The target was the molybdopterin synthase sulfur carrier subunit from Dacini.

Target sequence: MSCVAEDNLVEVKVLFFAKAREISGLSSTTFITEQHIHVSKLLNQICQKFAVDSIRDSCVIAINECYCDNLVNLQEGDEVAIIPAISGG

Starting nanobody, numbered sequentially along the chain: QVQLVESGGGLVQAGGSLKVSCAASGRASYINVMAWFRQAPGKEREFVSGINRDGSTYYADSVKGRFTISRDNTKNTVSLQMDSLKPEDTAVYYCAADFNGPIGIERSEVYDYWGQGTQVTVSS

Modelled complex:
């Protein structure tokens, strides 16, 4: 049985690339979220808050230039890149 | 992580005034944007007014000049002074808050935290 633990809030820097930058109207912004968060939840939060939902399913997240697809431990000032992925031959 | 409690709703005659308030607790110091939405029976929830931590205010066209939003960051409260009330202002008024604003402040899906609502009824 797991214990309920209070999680810290952290402020990260979100970077929007390509179509994500065009749709959001931002190249970067600050974002407050949970320190321990699954990448899919983080992507959903960011896309919802910055109106990038239309391309969410084609985007990947990189944190400090490392691609992740599981639970992450964010630190203050981490860079969270939103990168639209386009399938190509 | 944030609880919001509205108060101050009630019944008022058309042309009258009413003030609703919303108190935030928990991790309320992280709140950047607070807003009021309202929902009349059979209608979708609609944006009424919002205010950022820096004091910037926003109003739906239907309430501009009649409603005034204010915020006390020390008490983590937001208030909406509603003057010149009309029967069409009748609705449940919901307080909403988010840590990350204000892109699309009028979009209800931006807000992570919501209160239970307070009924405002304006009789003709």
């Amino acid at each position: 049985m797991s214990c309920v633990a209070e999680d810290n809030l952290v402020e990260v820097k979100v970077l929007f690339f390509a179509k994500a930058r065009e749709i959001s109207g931002l190249s970067s912004t600050t974002f407050i979220t949970e320190q321990h968060i699954h990448v899919s939840k983080l992507l959903n939060q960011i896309c919802q808050k910055f109106a990038v939902d239309s391309i969410r399913d084609s985007c990947v997240i990189a944190i400090n230039e490392c691609y992740c697809d599981n639970l992450v431990n964010l630190q203050e000032g981490d860079e969270v890149a939103i990168i639209p992925a386009i399938s190509g031959g | 992580q944030v609880q919001l409690v509205e108060s101050g709703g009630g019944l008022v005659q058309a042309g009258g005034s009413l003030k609703v308030s919303c108190a935030a607790s928990g991790r309320a110091s992280y709140i950047n944007v607070m807003a009021w939405f309202r929902q009349a029976p059979g209608k979708e929830r609609e944006f009424v007014s919002g205010i950022n931590r820096d004091g910037s205010t926003y109003y739906a066209d239907s309430v501009k000049g009649r409603f005034t939003i204010s915020r006390d960051n020390t008490k983590n409260t937001v208030s909406l002074q509603m003057d010149s009330l009309k029967p069409e202002d009748t609705a449940v008024y919901y307080c909403a808050a988010d840590f990350n604003g204000p892109i699309g402040i009028e979009r209800s899906e931006v807000y992570d935290y919501w209160g239970q609502g307070t009924q405002v009824t304006v009789s003709s």

All structures and effects on binding described here were computed, not measured.

## Trial 1: N100D and E109D

Both mutations lay in the binder's CDR3. Asn100 had packed against Phe31 and Ile32 on a target strand and hydrogen-bonded to the Ile32 backbone. Glu109 had rested against target Gln48, bonding to it through its own backbone.

Predicted binding was much weaker than for the parent, here the starting design, and no reliable pose emerged. Aspartate cannot donate a hydrogen bond as asparagine does, which may have mattered, although the shortening at 109 could also have contributed.

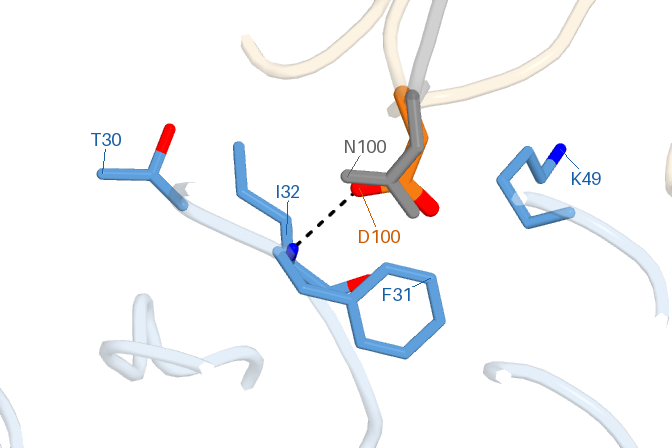
N100D near target Thr30, Phe31, Ile32 and Lys49, with the old side chain in gray, the new one in orange and target residues in blue. Throughout, dashed lines are the polar contacts of just the one model drawn; the description keeps to bonds found in a majority of the models.

## Trial 2: N100S

Binder Asn100 alone was changed, exchanging the amide that lay against target Phe31 and Ile32 for a small hydroxyl group.

The mutation was predicted to be strongly deleterious, and the binder could not be placed with confidence. Serine can form hydrogen bonds, but it was probably too short to reach the Ile32 backbone and fill the same space.

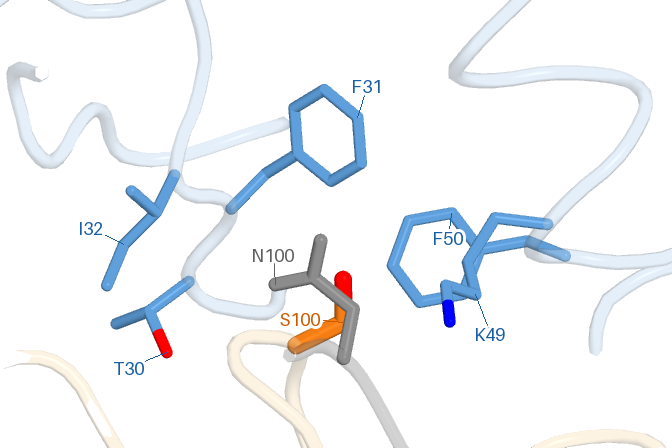
N100S beside target Thr30, Phe31 and Ile32.

## Trial 3: F99L and N100S

Serine at 100 was combined with leucine at the neighboring CDR3 position, where Phe99 had covered the target's hydrophobic Leu9 and Ile32.

The modelled interface deteriorated sharply, leaving no dependable pose. Since N100S had done the same alone, the trial showed only that F99L did not rescue it.

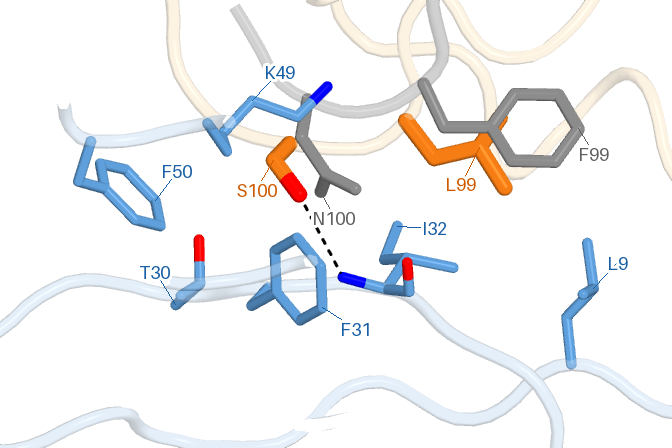
F99L and N100S with target Leu9, Phe31 and Ile32.

## Trial 4: N100L and V110I

Leucine replaced binder Asn100, the hydrogen-bond partner of the target's Ile32 backbone. Further along CDR3, Val110, which had only grazed target Gln48 and Lys49, became isoleucine.

This pair gave far weaker predicted binding and an uncertain placement. Leucine is close to asparagine in size but has no polar group, so the missing hydrogen bond was a plausible cause. The effect of V110I could not be separated.

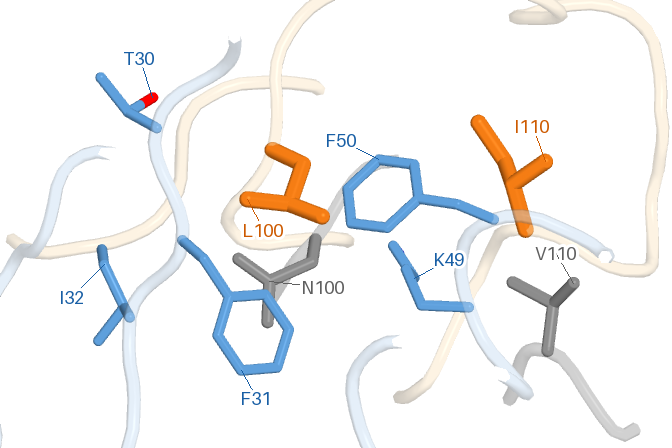
N100L and V110I near target Phe31, Ile32, Lys49 and Phe50.

## Trial 5: F99L and R107T

Two separate CDR3 contacts were altered: binder Phe99 had packed on target Leu9 and Ile32, and Arg107 had hydrogen-bonded to the backbone of Gln48 in a target helix.

Together the mutations were predicted to be highly deleterious, and no convincing complex was obtained. Threonine lacks arginine's reach and leucine offers less surface than phenylalanine, so either could have been responsible.

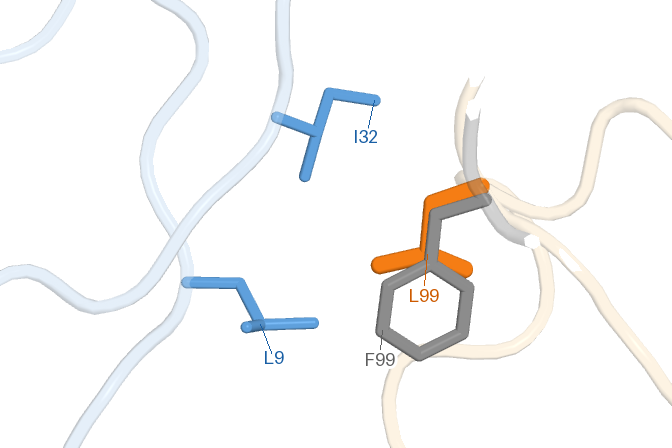
F99L beside target Leu9 and Ile32.

## Trial 6: R27K and N100I

In the binder's CDR1, Arg27 had packed against target Glu6 and Leu9, formed a salt bridge with Glu6 and bonded to the Asp7 backbone. It became lysine, while Asn100, next to target Phe31 and Ile32, became isoleucine.

Predicted binding fell steeply, with the pose unresolved. Lysine kept the charge but offered fewer hydrogen-bond donors. Isoleucine, like leucine before it, removed the amide at 100, which might have been enough by itself.

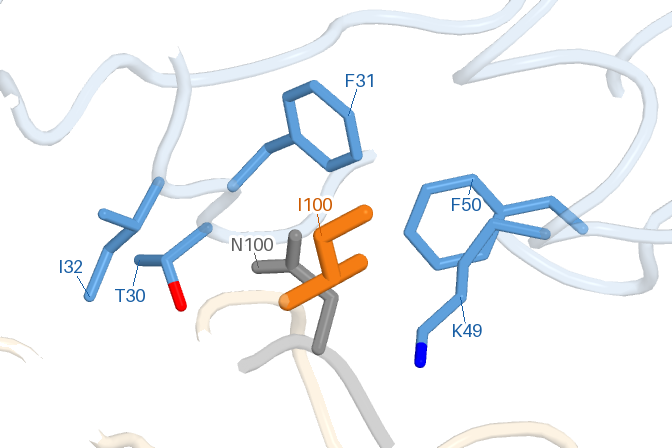
N100I near target Thr30, Phe31 and Ile32.

## Trial 7: R107W

Tryptophan was substituted for binder Arg107, whose side chain had reached the backbone of target Gln48.

The modelled interface deteriorated greatly, and no trustworthy pose was found. Tryptophan has a hydrogen-bond donor, but one fixed in a bulky, uncharged ring that probably could not be presented as arginine's flexible tip had been.

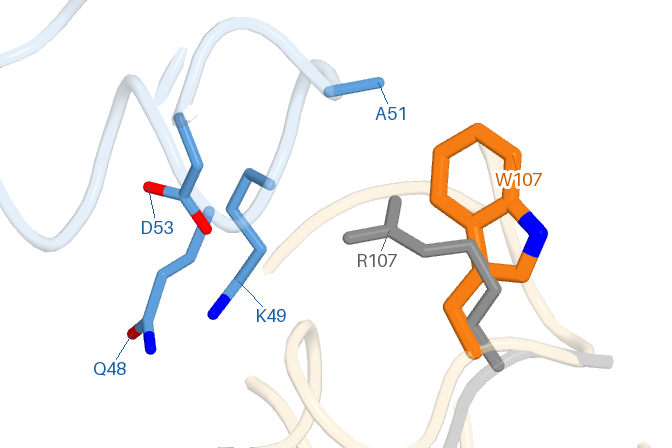
R107W with target Gln48, Lys49, Ala51 and Asp53.

## Trial 8: Y30V and V110A

Two binder side chains were made smaller. Tyr30 in CDR1 had lain against target Leu9 and Ile32, whereas Val110 had made only glancing contact with Gln48 and Lys49.

Predicted binding was weaker, and the binder's position was uncertain. Losing the aromatic cover over two hydrophobic residues seemed the likelier cause, though neither mutation was tested alone.

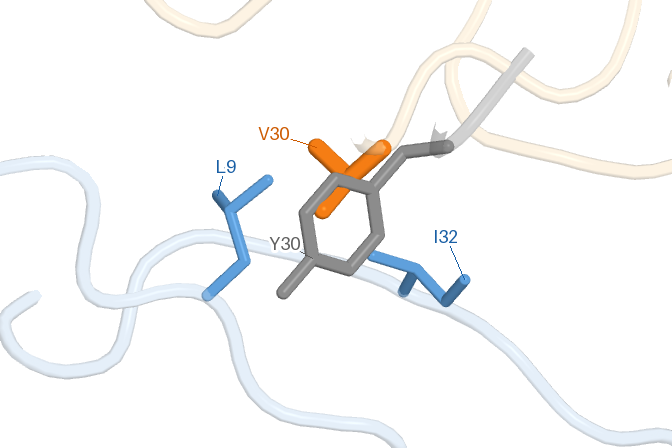
Y30V beside target Leu9 and Ile32.

## Trial 9: R107K

Binder Arg107, bonded to the target's Gln48 backbone, was exchanged for the other long, positively charged residue.

The change was predicted to be deleterious and yielded no reliable pose. The penalty was smaller than with tryptophan, suggesting that charge or flexibility counted for something but could not replace the reach and bonding geometry of the guanidinium group.

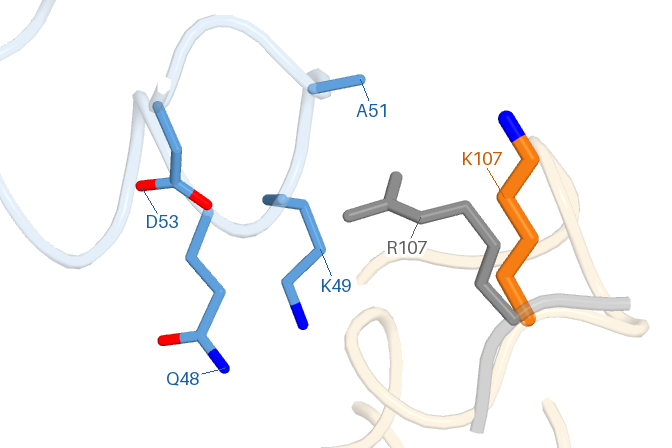
R107K near target Gln48, Lys49, Ala51 and Asp53.

## Trial 10: R107L

Leucine took the place of binder Arg107, putting a purely hydrophobic side chain where the bond to target Gln48 had been.

Much weaker binding was predicted, and the complex could not be modelled confidently. With neither a donor nor a charge, leucine presumably had nothing to offer the target's backbone carbonyl.

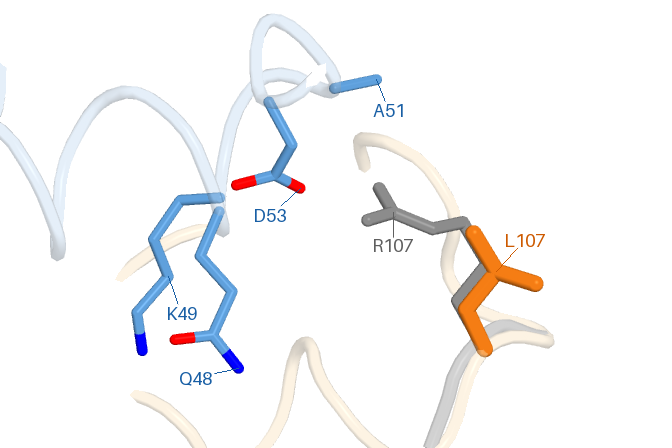
R107L, laid onto the parent's pose, with target Gln48, Lys49, Ala51 and Asp53.

## Trial 11: N52K and I103L

Binder Asn52, in CDR2, had made no lasting contact with the target. Ile103, in CDR3, had packed against the target's helical Phe50.

The modelled interface improved, and this variant became the parent. Leu103 touched both Ser24 and Phe50 and formed a backbone-to-backbone hydrogen bond with target Lys49, against which binder Pro102 now packed. Lys52 still had no steady contact. CDR3 appeared to sit more closely on the target, but this trial could not show which mutation had caused that.

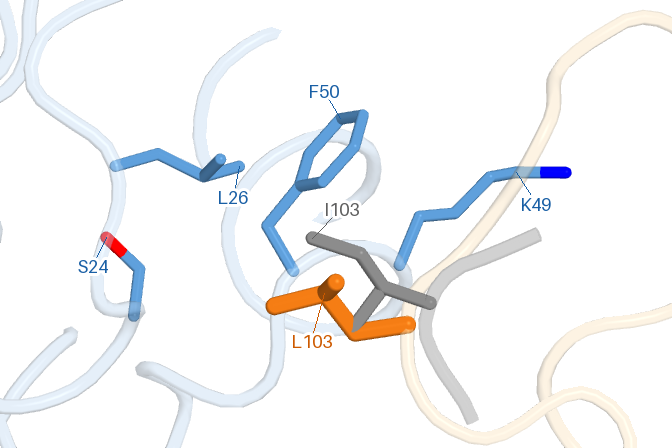
I103L among target Ser24, Leu26, Lys49 and Phe50.

## Trial 12: N100G and L103I

Glycine removed the side chain of binder Asn100 from target Phe31 and Ile32. Leu103, which had contacted target Ser24, Lys49 and Phe50, reverted to isoleucine.

The combination was predicted to be severely deleterious, with no credible pose. Isoleucine at 103 had been compatible with a pose in the starting design, so suspicion fell on glycine, which gave up the amide and probably loosened the loop.

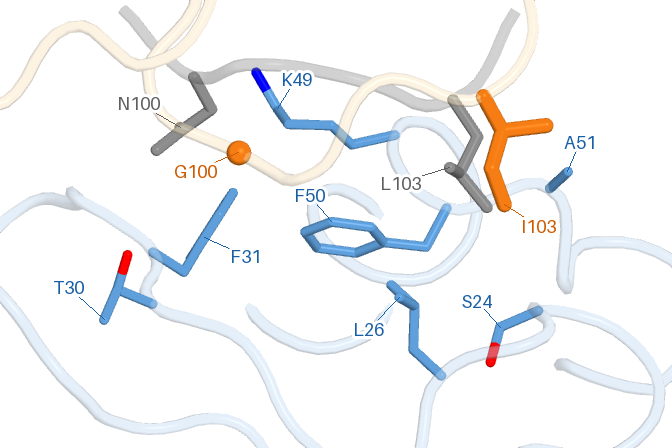
N100G and L103I with target Ser24, Phe31, Lys49 and Phe50.

## Trial 13: F99L and R107Y

Binder Phe99, packed on target Leu9 and Ile32, became leucine, and Arg107, bonded to the Gln48 backbone, became tyrosine.

Predicted binding was weaker than the parent's. Leu99 retained both hydrophobic contacts, whereas Tyr107 had no steady partner on the target. This pointed to the loss of arginine, in line with the other substitutions at 107, although a cost from F99L was not excluded.

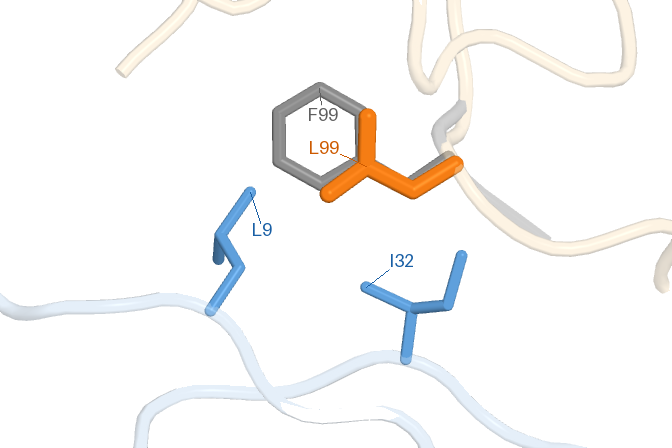
F99L against target Leu9 and Ile32.

## Trial 14: Y30D

A short acidic side chain replaced binder Tyr30, which in this parent had packed on target Leu9.

The modelled interface deteriorated. Asp30 touched Ile32 instead of Leu9, and nearby binder Arg27 lost its hydrogen bond to the target's Asp7 backbone. A carboxylate was probably a poor match for this hydrophobic patch, and the tyrosine ring may also have helped hold CDR1 in position.

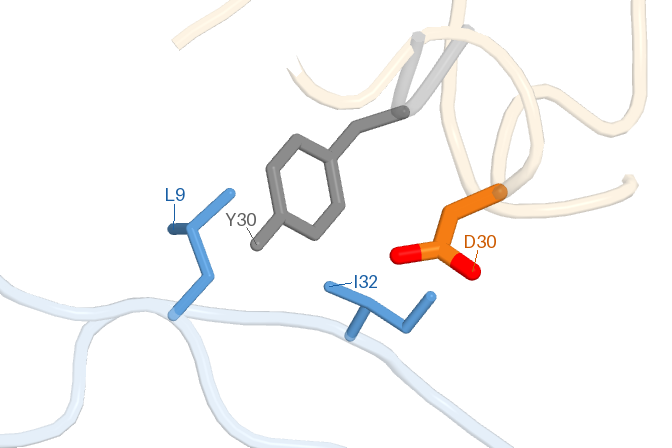
Y30D beside target Leu9 and Ile32.

## Trial 15: L103I

Isoleucine was restored at binder position 103, this time alone. Leucine there had packed on target Ser24 and Phe50 and shared a backbone hydrogen bond with Lys49.

The mutation was predicted to be beneficial, and the variant became the parent. Ile103 kept all these contacts and added target Ala51, perhaps because its β-branched shape fitted the site better.

The new parent differed from the start only by N52K, so the gain in trial 11 could be traced to that mutation, although no contact made by Lys52 explained it. The result also implicated N100G in the loss in trial 12.

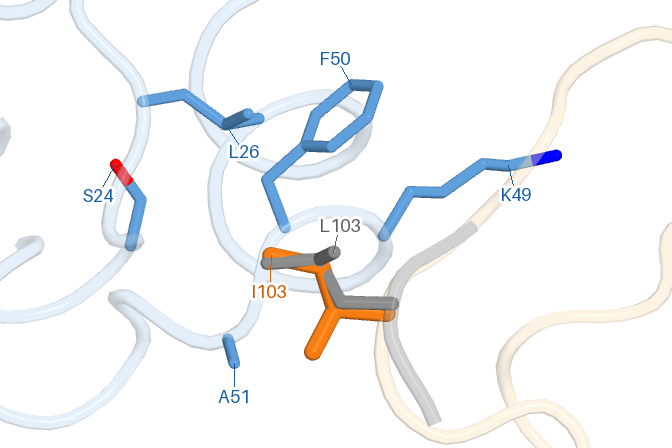
L103I among target Ser24, Lys49, Phe50 and Ala51.

## Trial 16: G101V and I103L

Binder Gly101, in CDR3, had only brushed target Phe50. It became valine, while Ile103, in contact with target Ser24, Lys49, Phe50 and Ala51, returned to leucine.

Weaker binding was predicted. Val101 just reached Lys49, and Leu103 had no steady contact. Binder Pro102 and Glu109 also lost their packing on Lys49 and Gln48, respectively. Leucine had already proved less favorable than isoleucine, but it had kept contact when 101 was glycine, so the combination may have displaced the loop.

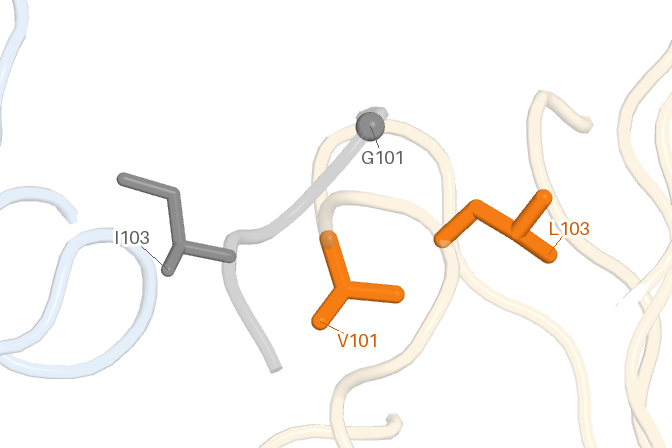
G101V and I103L, with the parent laid onto the new pose and no target residue close enough to be drawn.

## Trial 17: I103Y

A large aromatic residue replaced binder Ile103, which had nestled against target Ser24, Phe50 and Ala51.

The modelled interface deteriorated markedly. Tyr103 preserved the backbone bond to Lys49 and the contact with Ala51 but lost Ser24 and Phe50, and binder Glu109 no longer packed on Gln48. The ring was probably too large for a site that accommodated a compact aliphatic side chain.

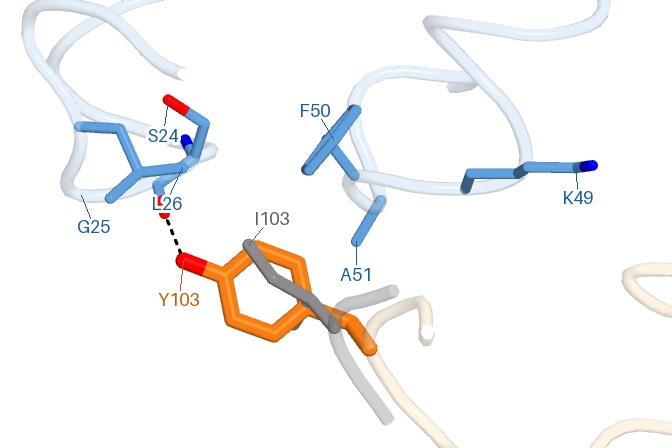
I103Y with target Ser24, Lys49, Phe50 and Ala51.

## Trial 18: N32G and G101V

Glycine replaced binder Asn32, a CDR1 residue with no steady target contact. Valine replaced Gly101, which had lain at the fringe of target Phe50.

Predicted binding was stronger, and both mutations were kept. Gly32 had no lasting contact either, and Val101 still only skimmed Phe50. Elsewhere, binder Asn100 gained packing on Ile32, while Glu109 lost its packing on Gln48. These shifts did not clearly explain the gain. Altered loop conformations were a possible cause, and neither mutation could be credited alone.

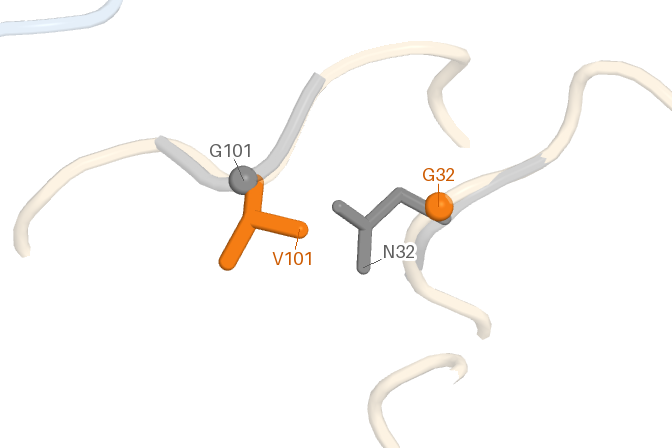
N32G and G101V, with no target residue close enough to be drawn.

## The best design

The variant from trial 18 was the best overall, carrying N32G, N52K and G101V. Its predicted binding was much stronger than that of the starting design, and its interface was modelled with moderate confidence.

Final sequence: QVQLVESGGGLVQAGGSLKVSCAASGRASYIGVMAWFRQAPGKEREFVSGIKRDGSTYYADSVKGRFTISRDNTKNTVSLQMDSLKPEDTAVYYCAADFNVPIGIERSEVYDYWGQGTQVTVSS

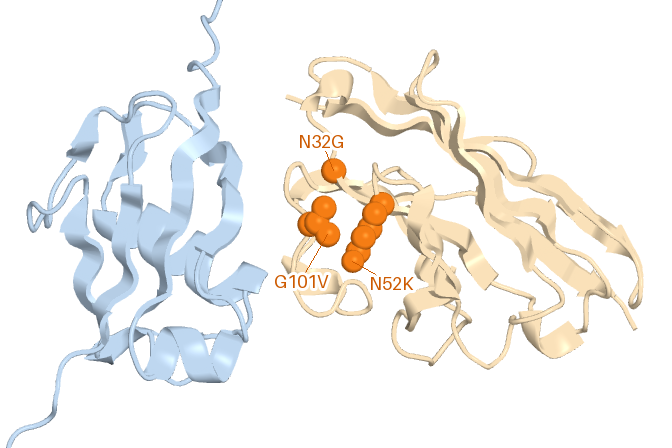
The whole final complex, with the target in pale blue, the binder in pale orange and the side chains that differ from the start as orange spheres.

## What the predictions favored

The predictions favored two binder side chains that hydrogen-bonded to the target's backbone: Asn100 to Ile32 and Arg107 to Gln48. Every variant that replaced either had weaker predicted binding, even with serine at 100 or lysine at 107.

The target's Leu9 and Ile32 were best covered by the aromatic binder residues Tyr30 and Phe99, although the evidence for Phe99 came only from paired mutations. Beside target Ser24, Phe50 and Ala51, a compact hydrophobic residue was preferred at 103, with isoleucine ahead of leucine and tyrosine strongly disfavored.

Complementary charges completed the modelled interface. Binder Arg27 paired with target Glu6, and Asp98 and Asp112 with Lys49, which also met Pro102 and the backbone of Ile103. None of these salt bridges was tested in isolation.

The predictions thus argued against replacing Asn100 or Arg107, an acid at 30 and a bulky ring at 103. They favored preserving the main contacts and adding Lys52 and the Gly32 and Val101 pair, which scarcely met the target and probably acted indirectly.